The binder, a nanobody, covers a patch of a bacterial ChrR-like cupin domain-containing protein where several strands meet the surrounding loops. This surface mixes aromatic and aliphatic side chains with charged groups and exposed backbone.

Target sequence: MNTEAEVTHDREPEDGYWNPLAPESADRWHPVSGLEGRAEELTLHEDPALGTYTRLTRFLPGADTTEFGGKSHTYPEQVMILSGRLYDEAVGRWLTAGDYVARPPGQWHGPFRTETGCVVLEVSFPGRVR

Starting nanobody: QVQLVESGGALVQPGGSLRLSCAASGFTFSFYLMSWYRQAPGKEREWVAAISSVGGITFYEDSVKGRFTISRDDARNTVYLQMNSLKPEDTAVYYCARIERSRRSDEDYWGQGTQVTVSS

Predicted structure:
């Protein structure tokens, strides 16, 4: 007799807490467009009407985005390093856990590289463009 | 190259229904949130609905909530907008979009649009 009680997983916690970094969340991550094999992302929250988002990006061990160059956004983005190390060529230094930046629209960043991987939290509150 | 092609726009009477389709190509469709926008004559383009890439989570602008349903078929690379209880104020060109928020590119991708007219 099969029962669903025998397959207990941390799918939908009743208190609303969940761990995007836990192994059971692995299938919620997907490659970043244009960075397949180098970076993955997982959206934690978003409001498409306002363009707001909170998401995680993880750069995989050995990731190097040099061939794509740096970039800027037309919207603001705040970033905090959660774990690992990330080299940002636009500023010429390694970033580590706790490092934070609030990038206004137009601020250049990257290209990036990491040896052992890096997880970053990314947040944007752009508001609607007129 | 990314291509989005809308279809299904038509003239319908108030209270009628219509289903729009958007065929996508040139990217791995299942990875991306897809959106519908609309633009009425003389107005700015406005967001209508969106559907997330994983889990099929849907988002709606307040004026269409309960009347419109967005859905996706990842096997067919297609996003749909089922529009019920149509009103004259729904008259617009409807656009399918992939709004880009990636670290590599922030280019938005738009279809050509399909005309929906709600009139007696």
């Amino acid at each position: 007799m099969n029962t669903e009680a025998e397959v207990t997983h941390d799918r939908e916690p009743e208190d609303g807490y969940w761990n995007p970094l836990a192994p059971e969340s692995a299938d919620r991550w997907h490659p970043v467009s244009g960075l397949e094999g180098r970076a993955e992302e997982l959206t934690l929250h978003e409001d498409p009407a306002l363009g707001t988002y909170t998401r995680l990006t993880r750069f995989l061990p050995g990731a190097d985005t040099t061939e794509f160059g740096g970039k800027s956004h037309t919207y603001p983005e705040q970033v905090m390093i959660l774990s690992g190390r990330l080299y940002d060529e636009a500023v010429g230094r390694w970033l580590t856990a706790g490092d934070y930046v609030a990038r206004p629209p137009g601020q250049w960043h990257g290209p990036f590289r990491t040896e052992t991987g890096c997880v970053v939290l990314e947040v944007s509150f752009p508001g609607r463009v007129r | 190259q990314v291509q989005l092609v809308e279809s299904g726009g038509a003239l319908v009477q108030p209270g009628g229904s219509l289903r729009l389709s958007c065929a996508a190509s040139g990217f791995t469709f299942s990875f991306y949130l897809m959106s519908w926008y609309r633009q009425a004559p003389g107005k700015e383009r406005e967001w209508v609905a969106a559907i997330s890439s994983v889990g099929g989570i849907t988002f709606y602008e307040d004026s269409v909530k309960g009347r419109f349903t967005i859905s996706r078929d990842d096997a067919r690379n297609t996003v749909y907008l089922q529009m019920n209880s149509l009103k004259p104020e729904d008259t617009a060109v409807y656009y399918c979009a992939r709004i880009e928020r990636s670290r590599r590119s922030d280019e938005d991708y738009w279809g050509q649009g399909t005309q929906v007219t709600v009139s007696s």

Residues are numbered sequentially along each chain, not by an antibody scheme. At the outset, CDR1 rests on target His30, Pro31, Ser33 and Glu46, while CDR2 and the framework cover Pro48 and Ala49. CDR3 reaches across target Leu35, Arg55, Phe68 and Tyr75. All structures here, and all effects on binding, are computed rather than measured.

## Trial 1: E100Y and R101W

Together, E100Y and R101W come out behind the starting design in the prediction. In CDR3, Glu100 only grazes target Ser33 and Tyr75, whereas Arg101 lies against target Tyr53 and Tyr75 and makes a backbone hydrogen bond to Arg55. The variant cannot be placed reliably, so its contacts are unknown. The starting design remains the current lead.

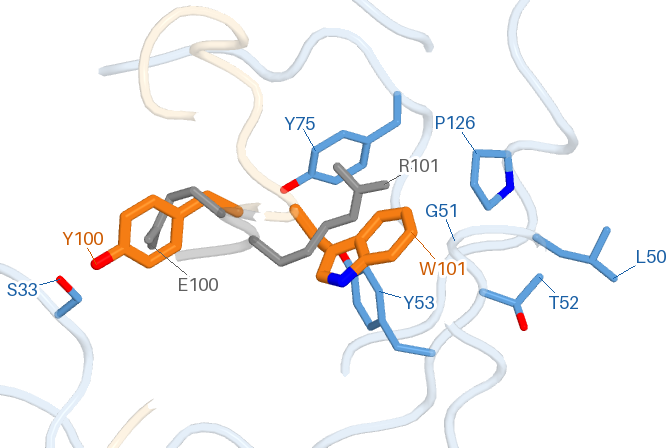
E100Y and R101W laid onto the earlier pose near target Ser33, Tyr53 and Tyr75, with old side chains gray, new ones orange and target residues blue. These views use one predicted model apiece and draw its polar contacts as dashes; the text counts only contacts that most of the models share.

## Trial 2: R101D and R104Y

With R101D and R104Y, computed binding goes down. The pair removes two positive charges from CDR3, replacing both the arginine against the target tyrosines and the one covering target Gly34, Leu35 and Phe68. No dependable complex emerges to show which change matters.

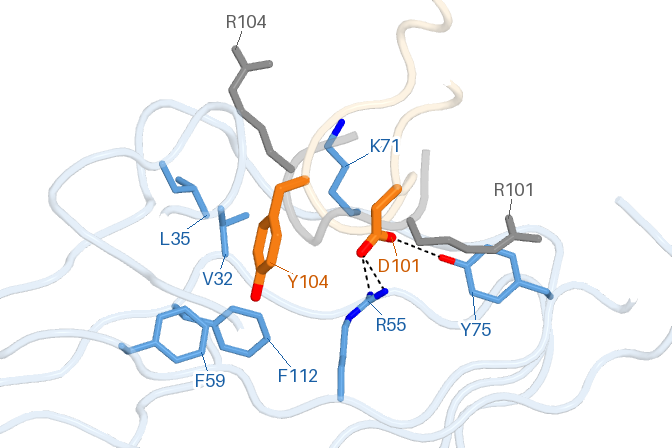
R101D and R104Y near target Leu35, Arg55, Lys71 and Tyr75.

## Trial 3: L33Y and R104F

The combination of L33Y and R104F is computed to be unfavorable. It puts aromatic rings where Leu33 of CDR1 meets target Glu46 and where Arg104 meets target Gly34, Leu35 and Phe68. The variant's placement is uncertain, and neither substitution can be blamed individually.

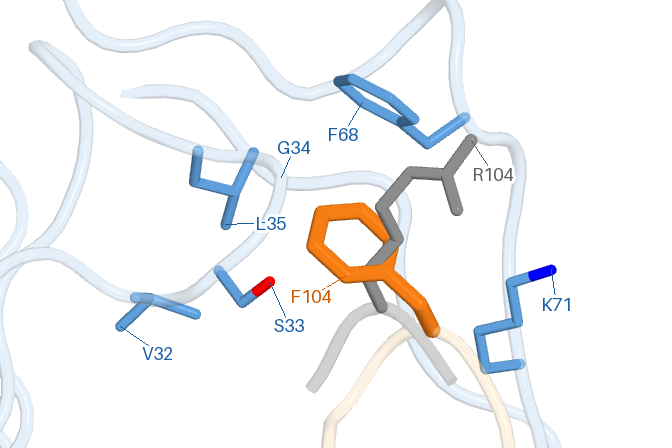
R104F beside target Gly34, Leu35 and Phe68.

## Trial 4: R103F and R104F

The variant carrying R103F and R104F is predicted to bind far more tightly. Binder Arg103 touches target Phe59 and forms a salt bridge with Glu122, but also sits near the like charge of the target's own Arg103. Phe103 gives up the salt bridge and settles against target Thr57, Phe59 and Phe112. Phe104 keeps the contacts of Arg104 and adds target Lys71, while binder Leu33 gains target Pro48.

Nonpolar packing plausibly suits this aromatic region better than clustered positive charge, though the credit cannot be divided. Both substitutions are carried forward in the current lead.

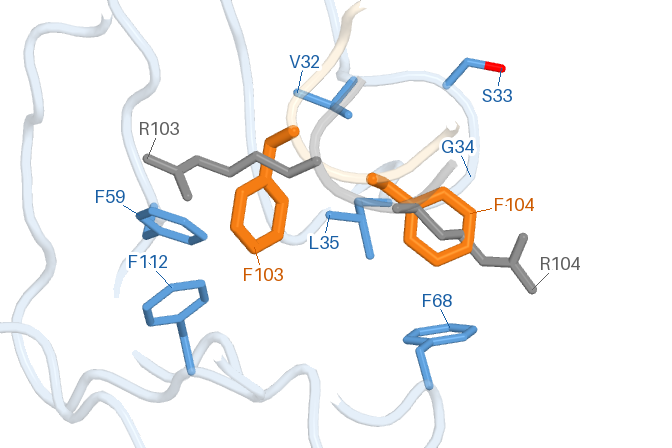
R103F and R104F among target Leu35, Phe59, Phe68 and Phe112.

## Trial 5: R101Y

Computed binding drops sharply with R101Y alone. In the current lead, Arg101 rests on target Tyr53 and Tyr75, hydrogen-bonds to the backbone of Gly51, and makes backbone hydrogen bonds with Arg55 and Tyr75. The tyrosine variant has no trustworthy pose. A rigid ring probably cannot reproduce arginine's combination of a long, flexible stem and a hydrogen-bonding tip.

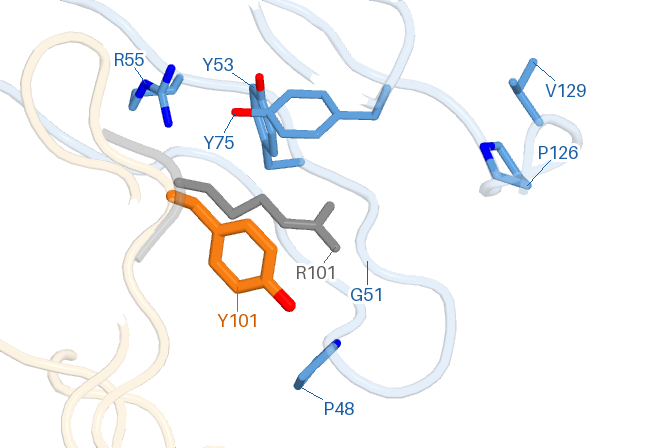
R101Y near target Gly51, Tyr53, Arg55 and Tyr75.

## Trial 6: R101T

R101T comes out far behind in the prediction, with no reliable complex. Threonine can donate a hydrogen bond, but it is short and branched, and likely cannot span the target tyrosines to reach Gly51. Polarity alone appears insufficient, and the current lead keeps Arg101.

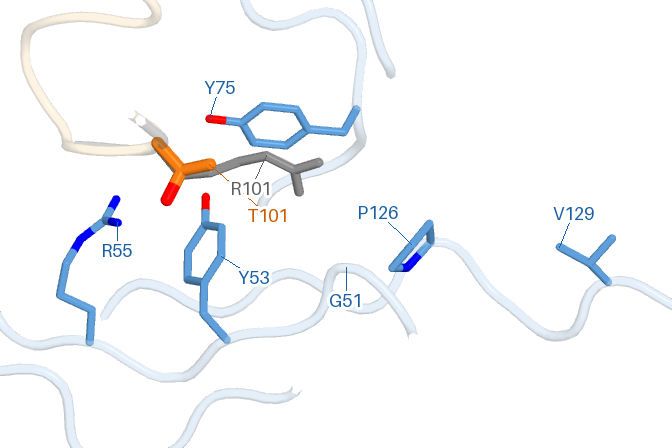
R101T beside target Gly51, Tyr53 and Tyr75.

## Trial 7: F103I

F103I is computed to be favorable. Isoleucine retains the ring's contacts with target Thr57 and Phe112, and in this model trades target Phe59 for Val32. The site thus seems to need no aromatic partner, despite its aromatic lining, and a smaller branched hydrophobe may fit more easily. The current lead now carries Ile103 and Phe104.

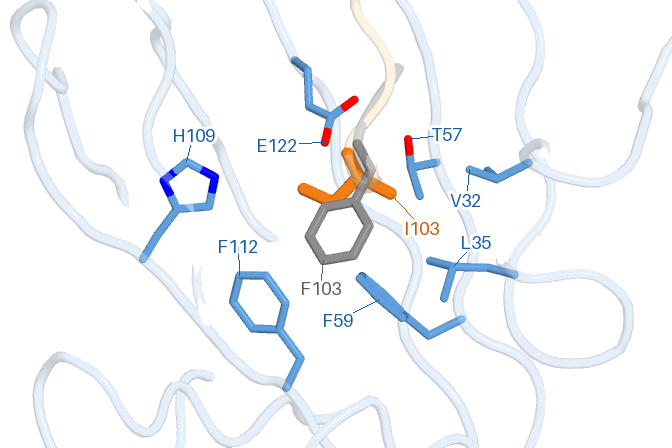
F103I among target Val32, Thr57, Phe59 and Phe112.

## Trial 8: Y32V and S102D

With Y32V and S102D, the nanobody is predicted to bind much more weakly. Binder Tyr32 leans on target His30, whereas valine only brushes Ser33. Ser102 sits loosely among target Val32, Glu41, Arg55 and His73; aspartate presses against that valine but brings negative charge close to Glu41.

Elsewhere, binder Leu33 loses target Glu46 and Pro48, although binder Thr28 gains a hydrogen bond to target Glu36 and binder Phe59 reaches Glu46. Charge repulsion and lost CDR1 packing are both plausible causes.

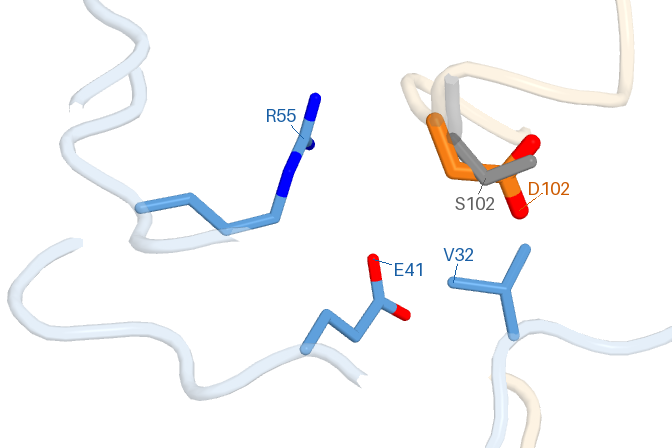
S102D next to target Val32, Glu41 and Arg55.

## Trial 9: A50P and R101S

Pairing A50P with R101S is computed to be strongly unfavorable. Ala50 of CDR2 sits against target Pro48, and Arg101 against Tyr53 and Tyr75. The variant's contacts cannot be established. Proline may distort the backbone, but the single substitutions at position 101 suggest that losing arginine could be enough.

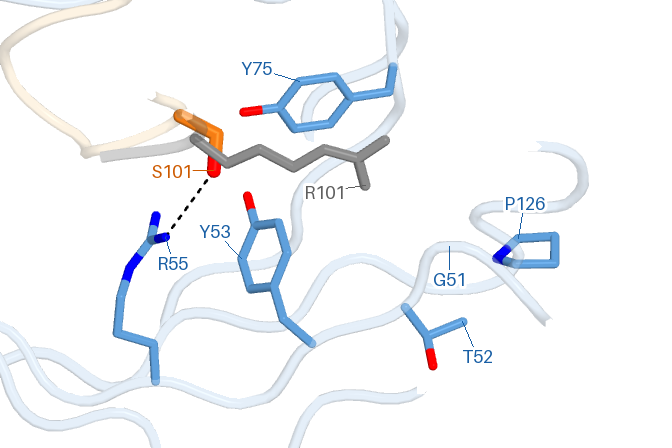
R101S near target Tyr53, Arg55 and Tyr75.

## Trial 10: L33N and S102I

L33N with S102I sends computed binding steeply down. Asparagine puts a polar amide where leucine covers target Glu46 and Pro48, and isoleucine adds bulk where serine lies near target Glu41 and Arg55. Lost packing or crowding could be responsible, but there is no credible pose to distinguish them.

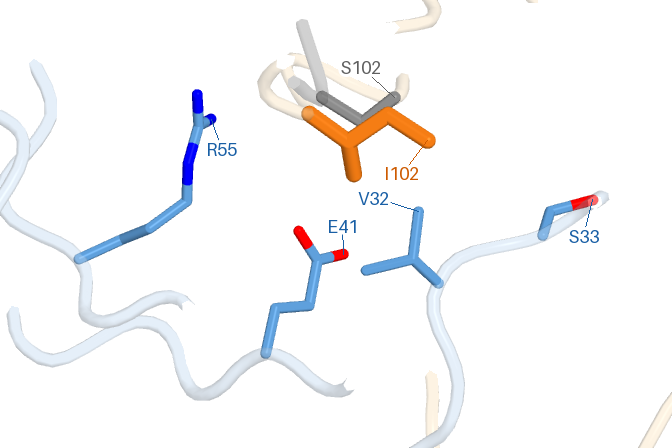
S102I beside target Val32, Ser33, Glu41 and Arg55.

## Trial 11: A50Q and R101V

The prediction puts A50Q with R101V far behind the current lead. Glutamine needs more room than alanine beside target Pro48, while valine lacks arginine's reach along Tyr53 and Tyr75. These remain inferences, since the variant finds no convincing position on the target.

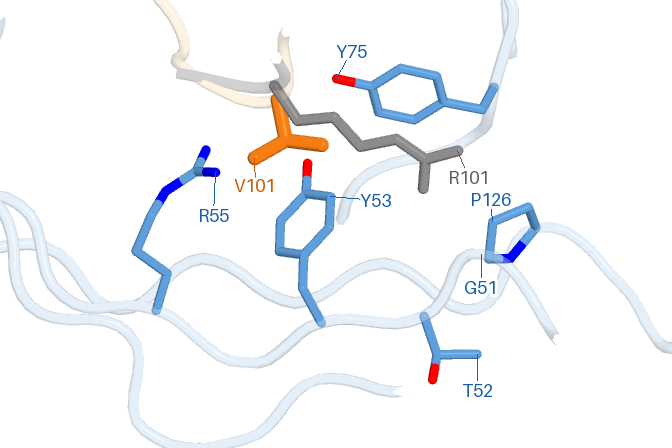
R101V near target Gly51, Tyr53 and Tyr75.

## Trial 12: F59V and R101W

Much weaker binding is predicted for F59V with R101W. Valine removes the CDR2 ring that covers target Pro48, and tryptophan puts a broad, neutral ring in place of the arginine on target Tyr53 and Tyr75. The new contacts are unresolved, but the result fits the other replacements of Arg101.

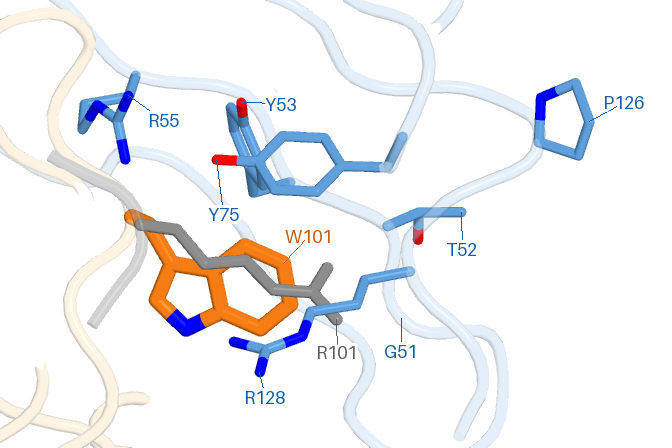
R101W beside target Tyr53, Tyr75 and Pro126.

## Trial 13: E100Y and F104H

Computed binding goes up with E100Y and F104H. Glu100 has no stable partner in the current lead, whereas Tyr100 lies against target Ser33 and Glu41, hydrogen-bonding to Glu41 and to the Ser33 backbone. His104 covers target Gly34, Leu35 and Phe68, as phenylalanine does. Binder Glu107 also gains a hydrogen bond to Ser33, while binder Tyr32, Arg101 and Ile103 lose their packing with target His30, Tyr53 and Val32, respectively.

Replacing an acid with a hydrogen-bond donor near Glu41 makes chemical sense, but neither substitution is tested alone. Both join Ile103 in the current lead.

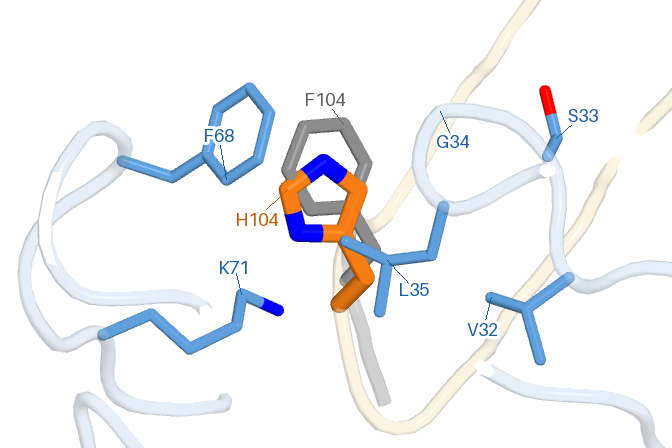
F104H against target Gly34, Leu35 and Phe68.

## Trial 14: L33Y and F59S

L33Y and F59S together come out behind in the prediction. Tyr33 touches target Glu46 and Pro48 just as leucine does, gaining no new partner. Binder Phe59 covers those same residues, but serine hardly reaches Pro48. The lost packing is a likely cost, although a penalty from Tyr33 cannot be excluded.

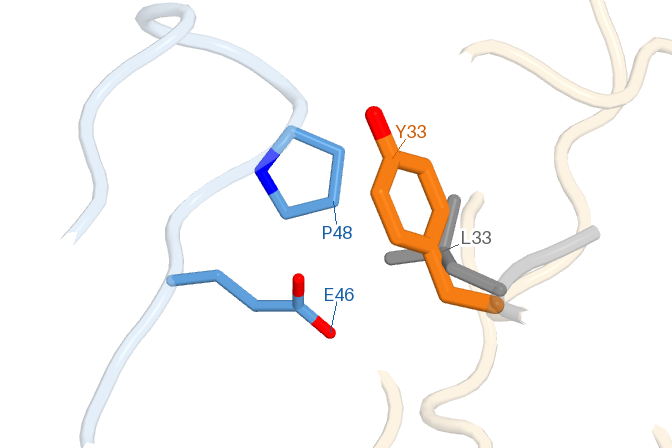
L33Y beside target Glu46 and Pro48.

## Trial 15: H104I

The H104I variant is predicted to bind more weakly. Isoleucine keeps target Gly34, Leu35 and Phe68 and even adds Thr65, but binder Glu107 loses its hydrogen bond to target Ser33. A flat ring may support this loop arrangement better than a branched chain. Touching more residues locally need not help the whole interface, and His104 stays.

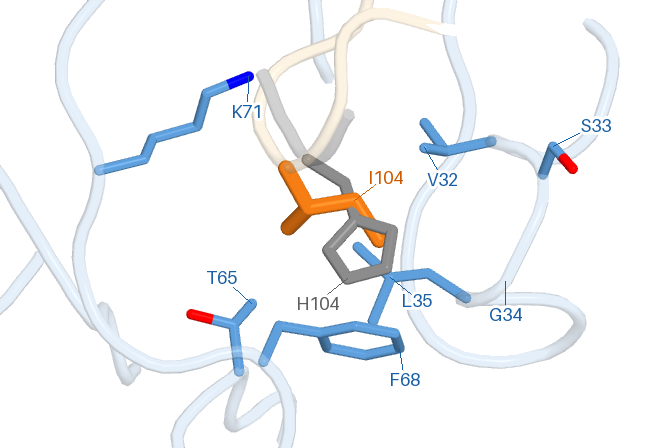
H104I among target Gly34, Leu35, Thr65 and Phe68.

## Trial 16: Y32W and S105F

Combining Y32W and S105F is computed to be highly unfavorable. Tyr32 lightly touches target Pro31 and Ser33, but tryptophan finds no lasting contact. Ser105 skims target Ser33 and Lys71, and phenylalanine skims only Lys71. Meanwhile, binder Phe31 loses its backbone hydrogen bond to target His30 and its packing with Pro31, and Glu107 loses its bond to target Ser33. Although Ile103 regains target Val32, the added bulk appears to unsettle neighboring contacts.

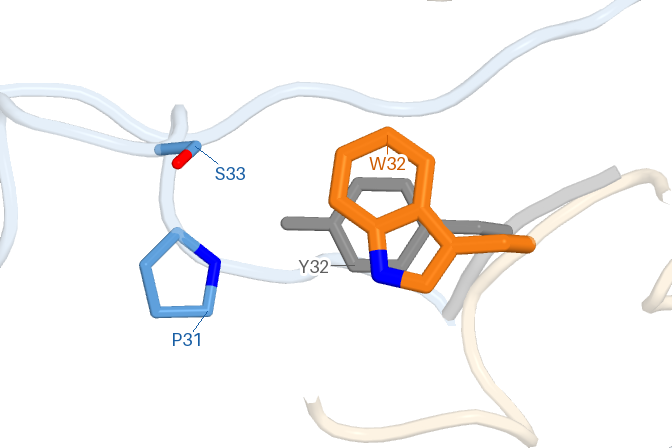
Y32W near target Pro31 and Ser33.

## What this target wants from a binder

The best design overall is that of trial 13. It differs from the start by E100Y, R103I and R104H, and comes out far ahead of it in the prediction, with a confidently modelled interface.

Final nanobody: QVQLVESGGALVQPGGSLRLSCAASGFTFSFYLMSWYRQAPGKEREWVAAISSVGGITFYEDSVKGRFTISRDDARNTVYLQMNSLKPEDTAVYYCARIYRSIHSDEDYWGQGTQVTVSS

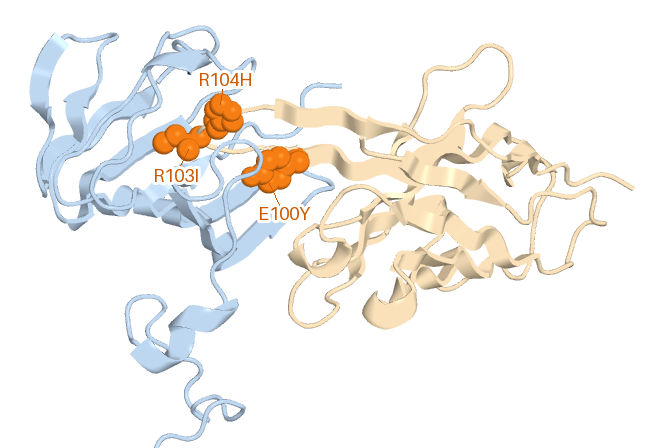
The whole final complex, with the target pale blue, the binder pale orange and side chains that differ from the start as orange spheres.

The predictions favor an interface centered on CDR3. They prefer arginine at position 101, against target Tyr75, and a compact hydrophobe at 103, where isoleucine meets target Thr57, Phe59, Phe112 and Glu122 in the final model. Tyr100, bonding to target Ser33 and Glu41, is favored together with His104, whose ring covers target Gly34, Leu35 and Phe68. Further along the loop, Asp106 forms a salt bridge with target Lys71 and hydrogen bonds with His73 and Tyr75, while Glu107 bonds to target Ser33.

Outside CDR3, the favored design relies on nonpolar side chains. Binder Phe31 rests on target His30 and Pro31, and binder Leu33, Trp47, Ala50 and Phe59 cover target Glu46, Pro48 and Ala49.

Above all, the predictions argue against replacing Arg101, and they also disfavor isoleucine at 104. With less certainty, because the evidence comes from paired substitutions, they discourage acid or bulk at binder position 102, larger rings at 32 and 105, replacing Leu33, and shrinking Tyr32 or Phe59.